The target was a bacterial thioredoxin (thiol reductase).

Target sequence: MFQDFDPHRPEPARESVDAMKGPAVLEFGANWCPICQGAQPLIKAALDKHPEIEHIKVEDGKGKPLGRSYKVKLWPTLIFLKDGQEVARLVRPDNGGAIAKALAEL

Starting nanobody, numbered sequentially along the chain: QVQLQESGGGLVQAGGSLRLSCAASGSVSIDDGMGWYRQAPGKQREFVAISYEDRTYYAGSVKGRFTISRDNAKNTVYLQMNSLEPEDTAVYYCNVFRGKTNYWGQGTQVTVSA

Backbone model:
């Protein structure tokens, strides 16, 4: 079983994300999404090489404002943040190289 | 509405191979994922593989052994299963992922004997 989105964990407020310092990645998705499940090994392998980068898994869906504030349309979507500012995103990543490149630029 | 028809299941010895097929009736777009889940007795249905556009995704337990492919002209997805193990024994379900909704076939039994 891949690393799960936690449906009981409230998502952070957009203002809290915008105030973050340092490198971070938001991952939007859902446990029942097959593309999210399939992408997990790639995402995990890439992020395991960067323990300094905060990885926030956010369950997205109906009534959940954070994904709407980033205009997330497809799952999974990775939002790469530097000091709370989006500097890149990847939608439905299918190769670890693209993820690794985006992480290196944080 | 999407209707899904699986074929190709059966009994095979460990180390053997099978190829599953699933044809979709109705419109299936390149924006839809087509793939496979499986369910062993007493377990929850689990992800196996999905094809989305020119991208493919696999569960870790099958990567390197299973290959998903898709023929968009025939609205058909295939699962080539090599190096089968008894732990691969399950009902395999064809899956279409449209928008944020999963659609399911009726399933085909795969049994891998020691």
């Amino acid at each position: 079983m891949f690393q799960d989105f936690d449906p009981h964990r409230p998502e952070p407020a957009r203002e809290s994300v915008d105030a973050m310092k340092g490198p971070a990645v938001l991952e939007f998705g859902a446990n029942w999404c097959p593309i999210c499940q399939g992408a997990q090994p790639l995402i995990k392998a890439a992020l395991d090489k960067h323990p300094e980068i905060e990885h926030i898994k956010v369950e997205d869906g109906k009534g959940k404002p954070l994904g709407r504030s980033y205009k997330v349309k497809l799952w999974p979507t990775l939002i790469f943040l530097k000091d709370g500012q989006e500097v890149a995103r990847l939608v439905r990543p299918d190769n670890g190289g693209a993820i690794a490149k985006a992480l290196a630029e944080l | 509405q999407v209707q899904l028809q699986e074929s190709g299941g059966g009994l095979v010895q460990a180390g053997g191979s099978l190829r599953l097929s699933c044809a979709a009736s109705g419109s299936v777009s390149i924006d839809d994922g087509m793939g496979w889940y499986r369910q062993a007795p007493g377990k929850q249905r689990e992800f196996v593989a999905i094809s989305y556009e020119d991208r493919t995704y696999y569960a870790g337990s099958v990567k390197g052994r299973f290959t998903i492919s898709r023929d968009n002209a025939k609205n058909t997805v295939y699962l080539q299963m090599n190096s089968l193990e008894p732990e691969d024994t399950a009902v395999y379900y064809c899956n279409v992922f449209r928008g944020k909704t999963n659609y399911w076939g009726q399933g085909t039994q795969v049994t891998v004997s020691a």

All structures and binding effects described here were predicted by computation, not measured.

## Round 1: positions 50 and 99

The binder's Ile50, in CDR2, was mutated to Tyr, and Gly99, in CDR3, to Lys. Ile50 had rested against target Pro34 and Ile35, while Gly99 had no stable contact. The pair was predicted to impair binding severely, so the starting design remained the incumbent. No reliable complex emerged. Tyrosine may have crowded the hydrophobic contact, or losing glycine may have strained the loop.

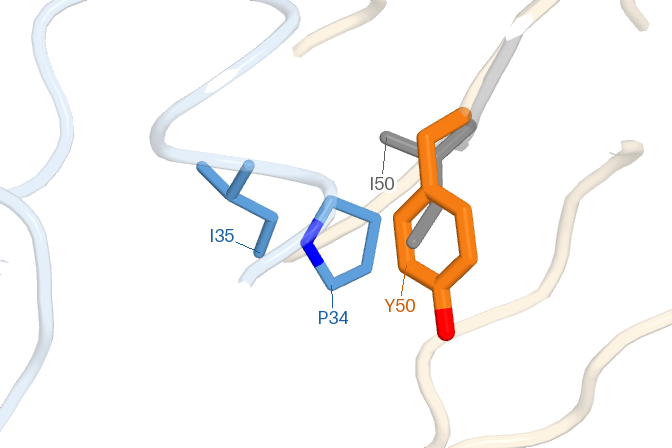
Ile50 to Tyr, overlaid on the incumbent's pose near target Pro34 and Ile35, with the old side chain gray, the new one orange and target residues blue. Here and below, any dashes link polar atoms that lie close in one sampled model; a bond that most other predictions lack is treated as absent in the text.

## Round 2: positions 97 and 100

Two CDR3 mutations came together, Phe97 to Trp and Lys100 to Val. Phe97 had covered target Trp32, Cys33, Pro34 and Ile35, and Lys100 had lain against target Trp32 and Trp75. The combination was computed to be highly unfavorable and was discarded. Its placement was uncertain, and either the bulkier ring or the short, branched valine could have been responsible.

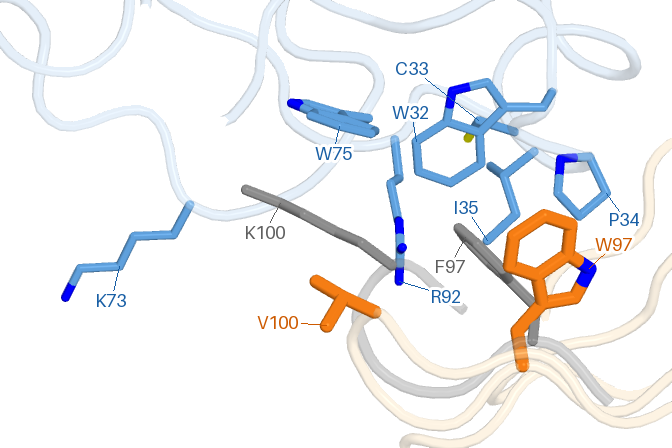
Phe97 to Trp and Lys100 to Val, overlaid on the incumbent's pose near target Trp32, Pro34 and Trp75.

## Round 3: positions 57 and 100

This round combined Tyr57 to Trp, in CDR2, with Lys100 to His. Tyr57 had touched target Ile35, Gly38, Ala39 and Asp94 and hydrogen-bonded to the Arg92 backbone, while Lys100 had touched the two target tryptophans. The variant was superior by the score and became the incumbent.

Trp57 kept the tyrosine's packing, extended it to target Arg92 and Pro93, and hydrogen-bonded to the Pro93 backbone instead. His100 lay against target Trp75, bonded to the Lys73 backbone, and used its own backbone to bond to Trp32. The binder's Phe97 lost touch with target Ile35. Broader ring coverage and new hydrogen bonds were both plausible sources of the gain.

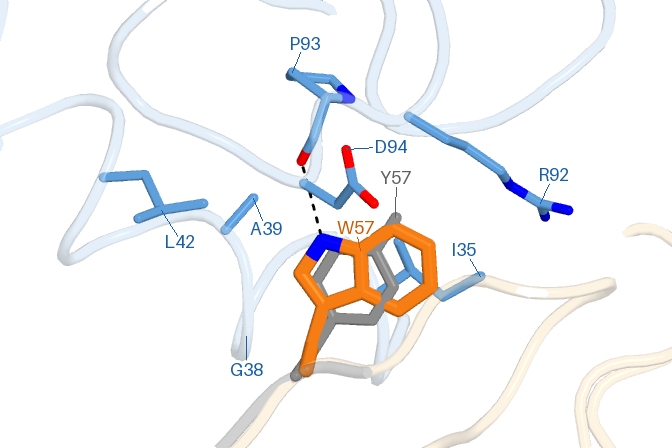
Tyr57 to Trp among target Ile35, Gly38, Ala39, Arg92, Pro93 and Asp94.

## Round 4: position 102

In CDR3, Asn102 to Arg replaced a side chain that had hydrogen-bonded to the backbone of target Trp32. The mutation was predicted to impair binding greatly and was dropped. No dependable pose was found. Arginine was probably too long to reproduce that close-range bond.

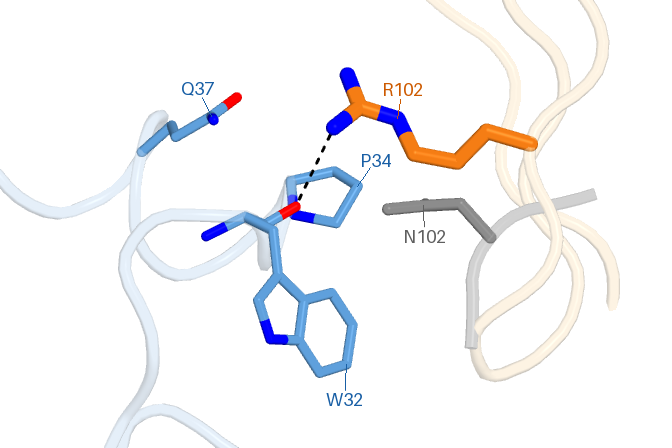
Asn102 to Arg near target Trp32, Pro34 and Gln37.

## Round 5: position 31

The binder's Asp31, a CDR1 residue that only grazed target Arg92, was mutated to Asn. Predicted binding was essentially unchanged, and the incumbent stayed. Asn31 made no lasting contact, suggesting that the charge here mattered little in this design.

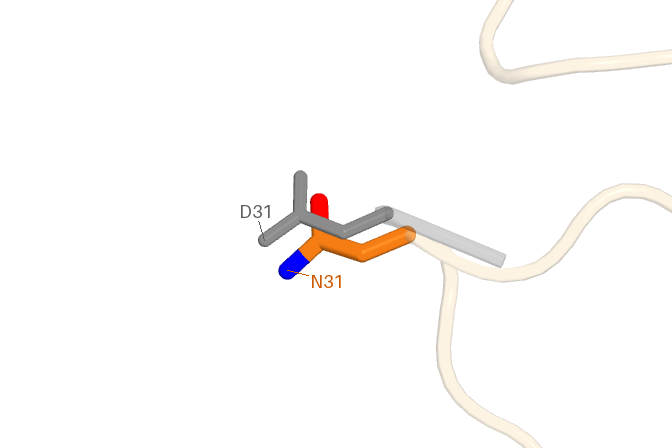
Asp31 to Asn, with no target residue close enough to draw.

## Round 6: position 31

Asp31 to Ala altered the same residue at the fringe of target Arg92. This was far inferior by the score and was not kept. Ala31 had no stable contact either, and the binder's His100 lost its backbone bond to target Trp32. Since asparagine had been tolerated, a small polar side chain may have supported the loops, though the local contacts did not explain so large a drop.

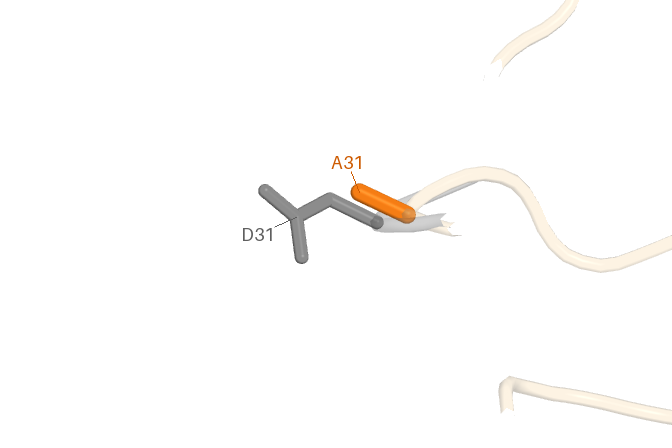
Asp31 to Ala, with no target residue within drawing range.

## Round 7: position 52

The CDR2 mutation Tyr52 to Asp removed a ring that had leaned on target Ile35 and Arg92. It was computed to be favorable, and this variant took over as the incumbent.

Asp52 formed a salt bridge with target Arg92. The binder's Asp31 now touched target Leu74 and bonded to Arg92 through its own backbone. Pairing the arginine with an opposite charge apparently outweighed both the lost ring and the new proximity of the binder's positively charged Arg55 to that same arginine.

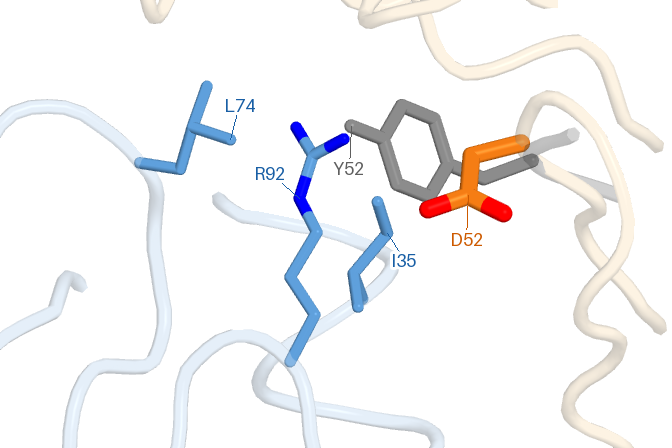
Tyr52 to Asp beside target Ile35, Leu74 and Arg92.

## Round 8: position 95

Asn95 to Leu changed a CDR3 residue that had only brushed target Pro34. The mutation was predicted to impair binding substantially and was rejected.

Leu95 did pack against target Pro34, and the binder's Asp52 and Phe97 picked up target Ile35. However, the binder's framework Tyr37 traded packing on Pro34 for Gln37, and its Asp31 lost both recently gained contacts. The added hydrophobic contact seemed to come at the price of disturbing the wider interface.

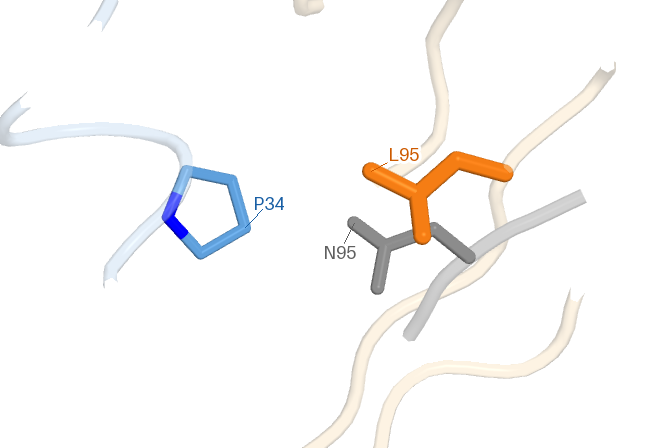
Asn95 to Leu next to target Pro34.

## Round 9: positions 57 and 100

The binder received Trp57 to Asp and His100 to Thr. Trp57 had spanned the target patch from Ile35 to Asp94, and His100 had engaged target Trp32, Lys73 and Trp75. The result was much inferior by the score, leaving the incumbent in place. The complex could not be modelled with confidence. Both rings were gone, and an acid near target Asp94 may have added repulsion.

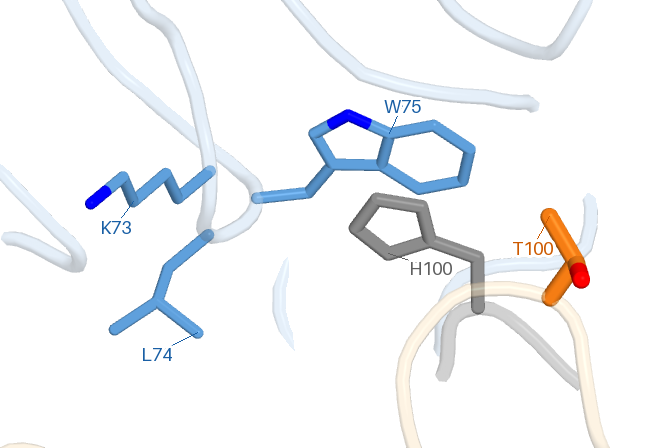
His100 to Thr, overlaid on the incumbent's pose near target Lys73, Leu74 and Trp75.

## Round 10: position 55

Arg55, in CDR2, was mutated to Leu. It had hydrogen-bonded to the backbone of target Val91 and Arg92 and packed against Arg92 and Asp94, despite sharing Arg92's charge. The change was computed to be strongly unfavorable and was set aside. No trustworthy pose resulted. Leucine's side chain cannot form hydrogen bonds, and those were likely worth more than relief from charge repulsion.

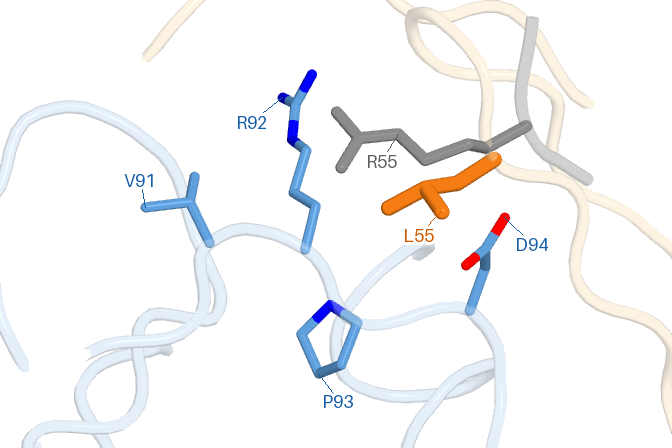
Arg55 to Leu, overlaid on the incumbent's pose near target Val91, Arg92 and Asp94.

## Round 11: positions 52 and 97

Asp52 to Glu was paired with Phe97 to Arg. The aspartate had formed the salt bridge to target Arg92, and the phenylalanine had sat against target Cys33, Pro34 and Trp75. Together they were predicted to impair binding sharply, and neither was kept. The binding mode was unresolved. A charge on that nonpolar patch was a plausible cause, but the longer acid could not be judged separately.

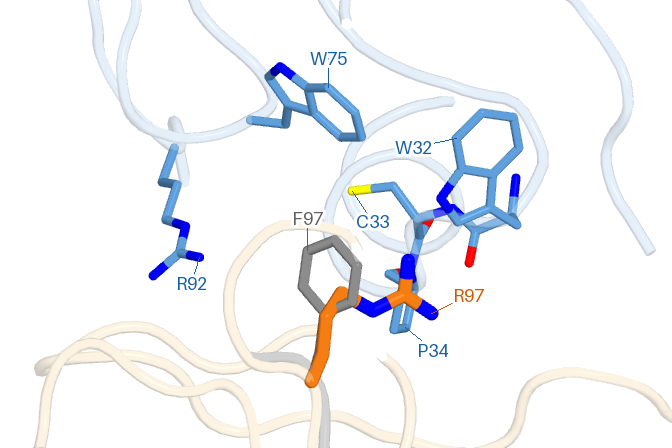
Phe97 to Arg, overlaid on the incumbent's pose near target Cys33, Pro34, Trp75 and Arg92.

## Round 12: position 55

Arg55 to Tyr again replaced the binder's link to the backbone of target Val91 and Arg92. By the score it was far inferior, so the arginine stayed. Like leucine, tyrosine gave no convincing pose. A single hydroxyl on a rigid ring probably could not match arginine's flexible reach and multiple hydrogen-bond donors.

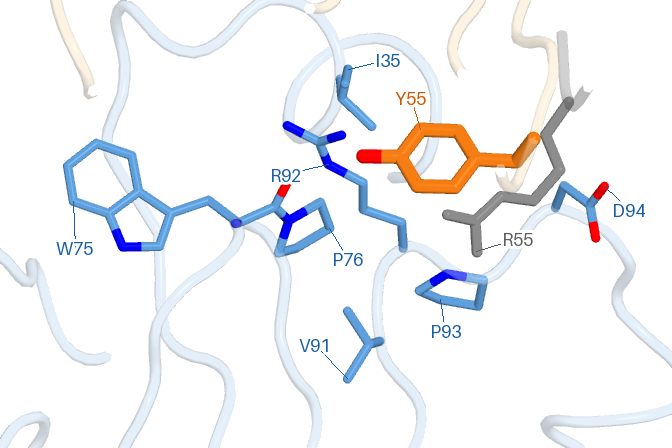
Arg55 to Tyr, overlaid on the incumbent's pose near target Val91, Arg92, Pro93 and Asp94.

## Round 13: position 57

Trp57 to Tyr restored the binder's original residue, removing the indole that had covered target Ile35, Gly38, Ala39 and Arg92 through Asp94. The reversion was computed to be unfavorable and was not adopted.

Tyr57 hydrogen-bonded to the backbone of both target Arg92 and Pro93, but no longer packed against Arg92. Ring area therefore seemed to matter more than an extra hydrogen bond, which supported a role for tryptophan in the gain of round 3.

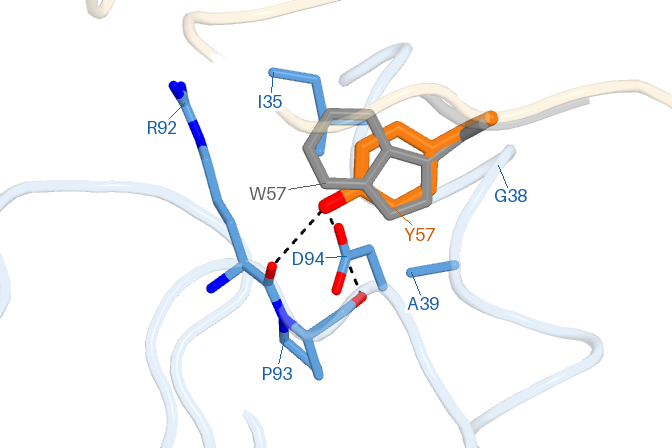
Trp57 to Tyr among target Ile35, Ala39, Arg92, Pro93 and Asp94.

## Round 14: position 58

The binder's Tyr58, in CDR2 and in marginal contact with target Gly38, was mutated to Gln. The change was computed to be roughly neutral, and the incumbent was retained. Gln58 had no persistent contact, consistent with a position outside the working interface.

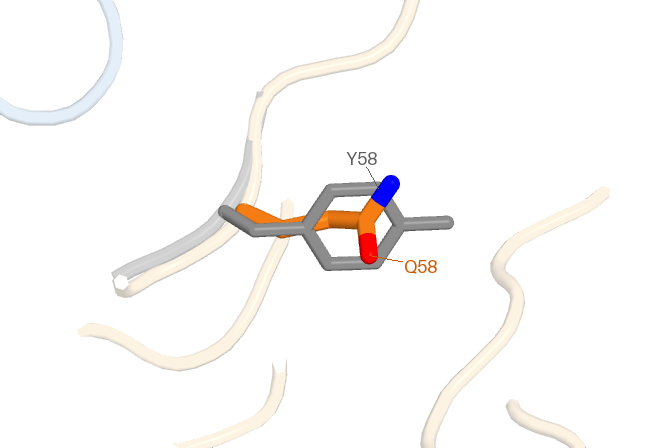
Tyr58 to Gln, with no target residue near enough to show.

## Round 15: position 97

Phe97 to Asp replaced the binder ring that lay on target Cys33, Pro34 and Trp75. A large impairment of binding was predicted, and the mutation was discarded.

Asp97 reached only target Pro34. The binder's framework Phe47 lost that proline, and its His100 lost the bonds to target Trp32 and Lys73. A short acid probably left the nonpolar surface uncovered and unsettled the neighboring contacts.

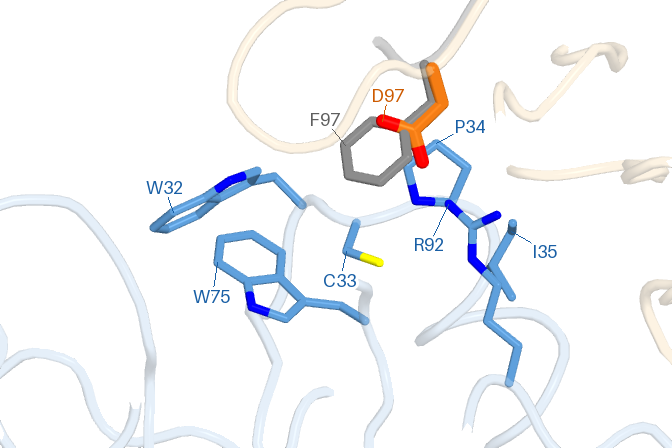
Phe97 to Asp near target Trp32, Cys33, Pro34 and Trp75.

## Round 16: positions 57 and 95

This binder variant carried Trp57 to Phe and Asn95 to Tyr. Trp57 had combined broad packing with a bond to the target Pro93 backbone, whereas Asn95 had barely reached target Pro34. The pair was computed to be very unfavorable and was dropped. No credible pose was obtained. Phenylalanine's ring could not supply the hydrogen bond, and tyrosine may have been disruptive at position 95, as leucine had seemed to be.

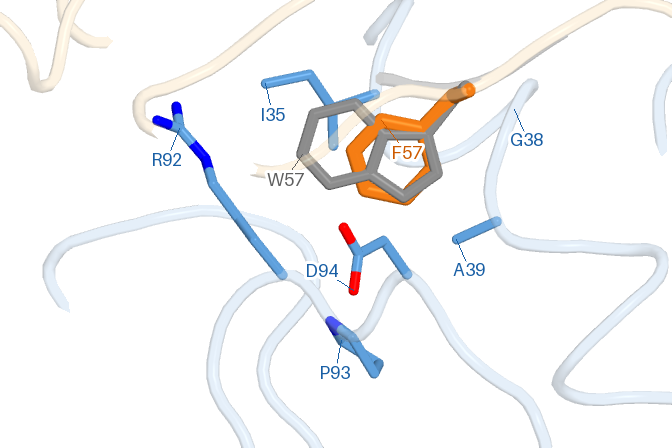
Trp57 to Phe near target Ile35, Gly38, Ala39 and Pro93.

## Round 17: positions 57 and 100

Trp57 to Tyr was combined with His100 to Ser. The tryptophan had covered the target patch around Ile35 and Pro93, and the histidine had touched target Trp75 and bonded to Trp32 and Lys73. The variant was greatly inferior by the score, and the incumbent stood.

Tyr57 bonded to the target Arg92 backbone, while Ser100 touched both target tryptophans without either of histidine's hydrogen bonds. The binder's Asp52 gained packing on target Ile35 and Arg92, but its Phe47 lost Pro34 and its Arg55 lost the bond to Arg92. The drop exceeded that of Trp57 to Tyr alone, suggesting that His100 made its own contribution.

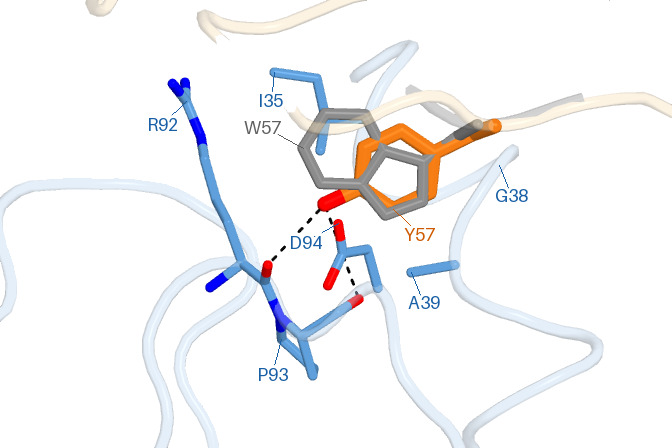
Trp57 to Tyr beside target Ile35, Gly38, Ala39, Arg92 and Asp94.

## What the predictions favored

The best design came from round 7 and carried Tyr52 to Asp, Tyr57 to Trp and Lys100 to His. It was far superior to the start by the score, with a confidently predicted interface.

Final sequence: QVQLQESGGGLVQAGGSLRLSCAASGSVSIDDGMGWYRQAPGKQREFVAISDEDRTWYAGSVKGRFTISRDNAKNTVYLQMNSLEPEDTAVYYCNVFRGHTNYWGQGTQVTVSA

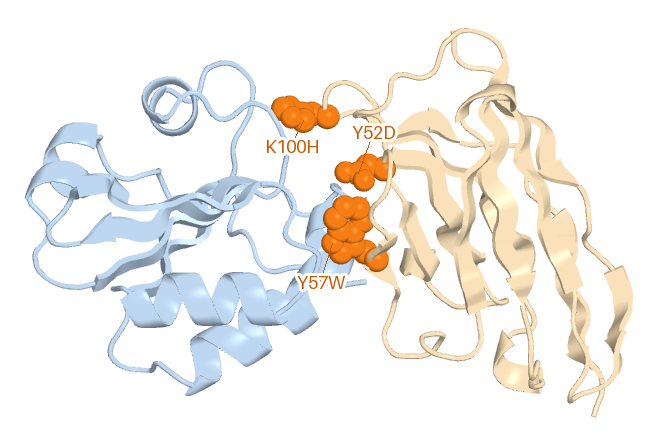
The final complex, with the target pale blue, the binder pale orange and the mutated side chains as orange spheres.

The predictions favored hydrophobic cover for the target surface around Pro34 and Ile35, supplied by the binder's Tyr37, Phe47, Ile50 and Phe97, with tryptophan at 57 extending it to target Pro93. Around target Arg92 they favored aspartate at binder position 52 for the salt bridge and arginine at 55 for the backbone hydrogen bonds. On the target's Trp32 and Trp75 side, they favored histidine at binder position 100 and asparagine at 102.

Binder position 58 tolerated glutamine, and position 31 accepted asparagine but not alanine, although both were tested before Asp31 gained its contacts. The changes to avoid, by these predictions, were a smaller side chain at 57, a charge at 97, a bulkier residue at 95 or 102, and loss of the arginine at 55.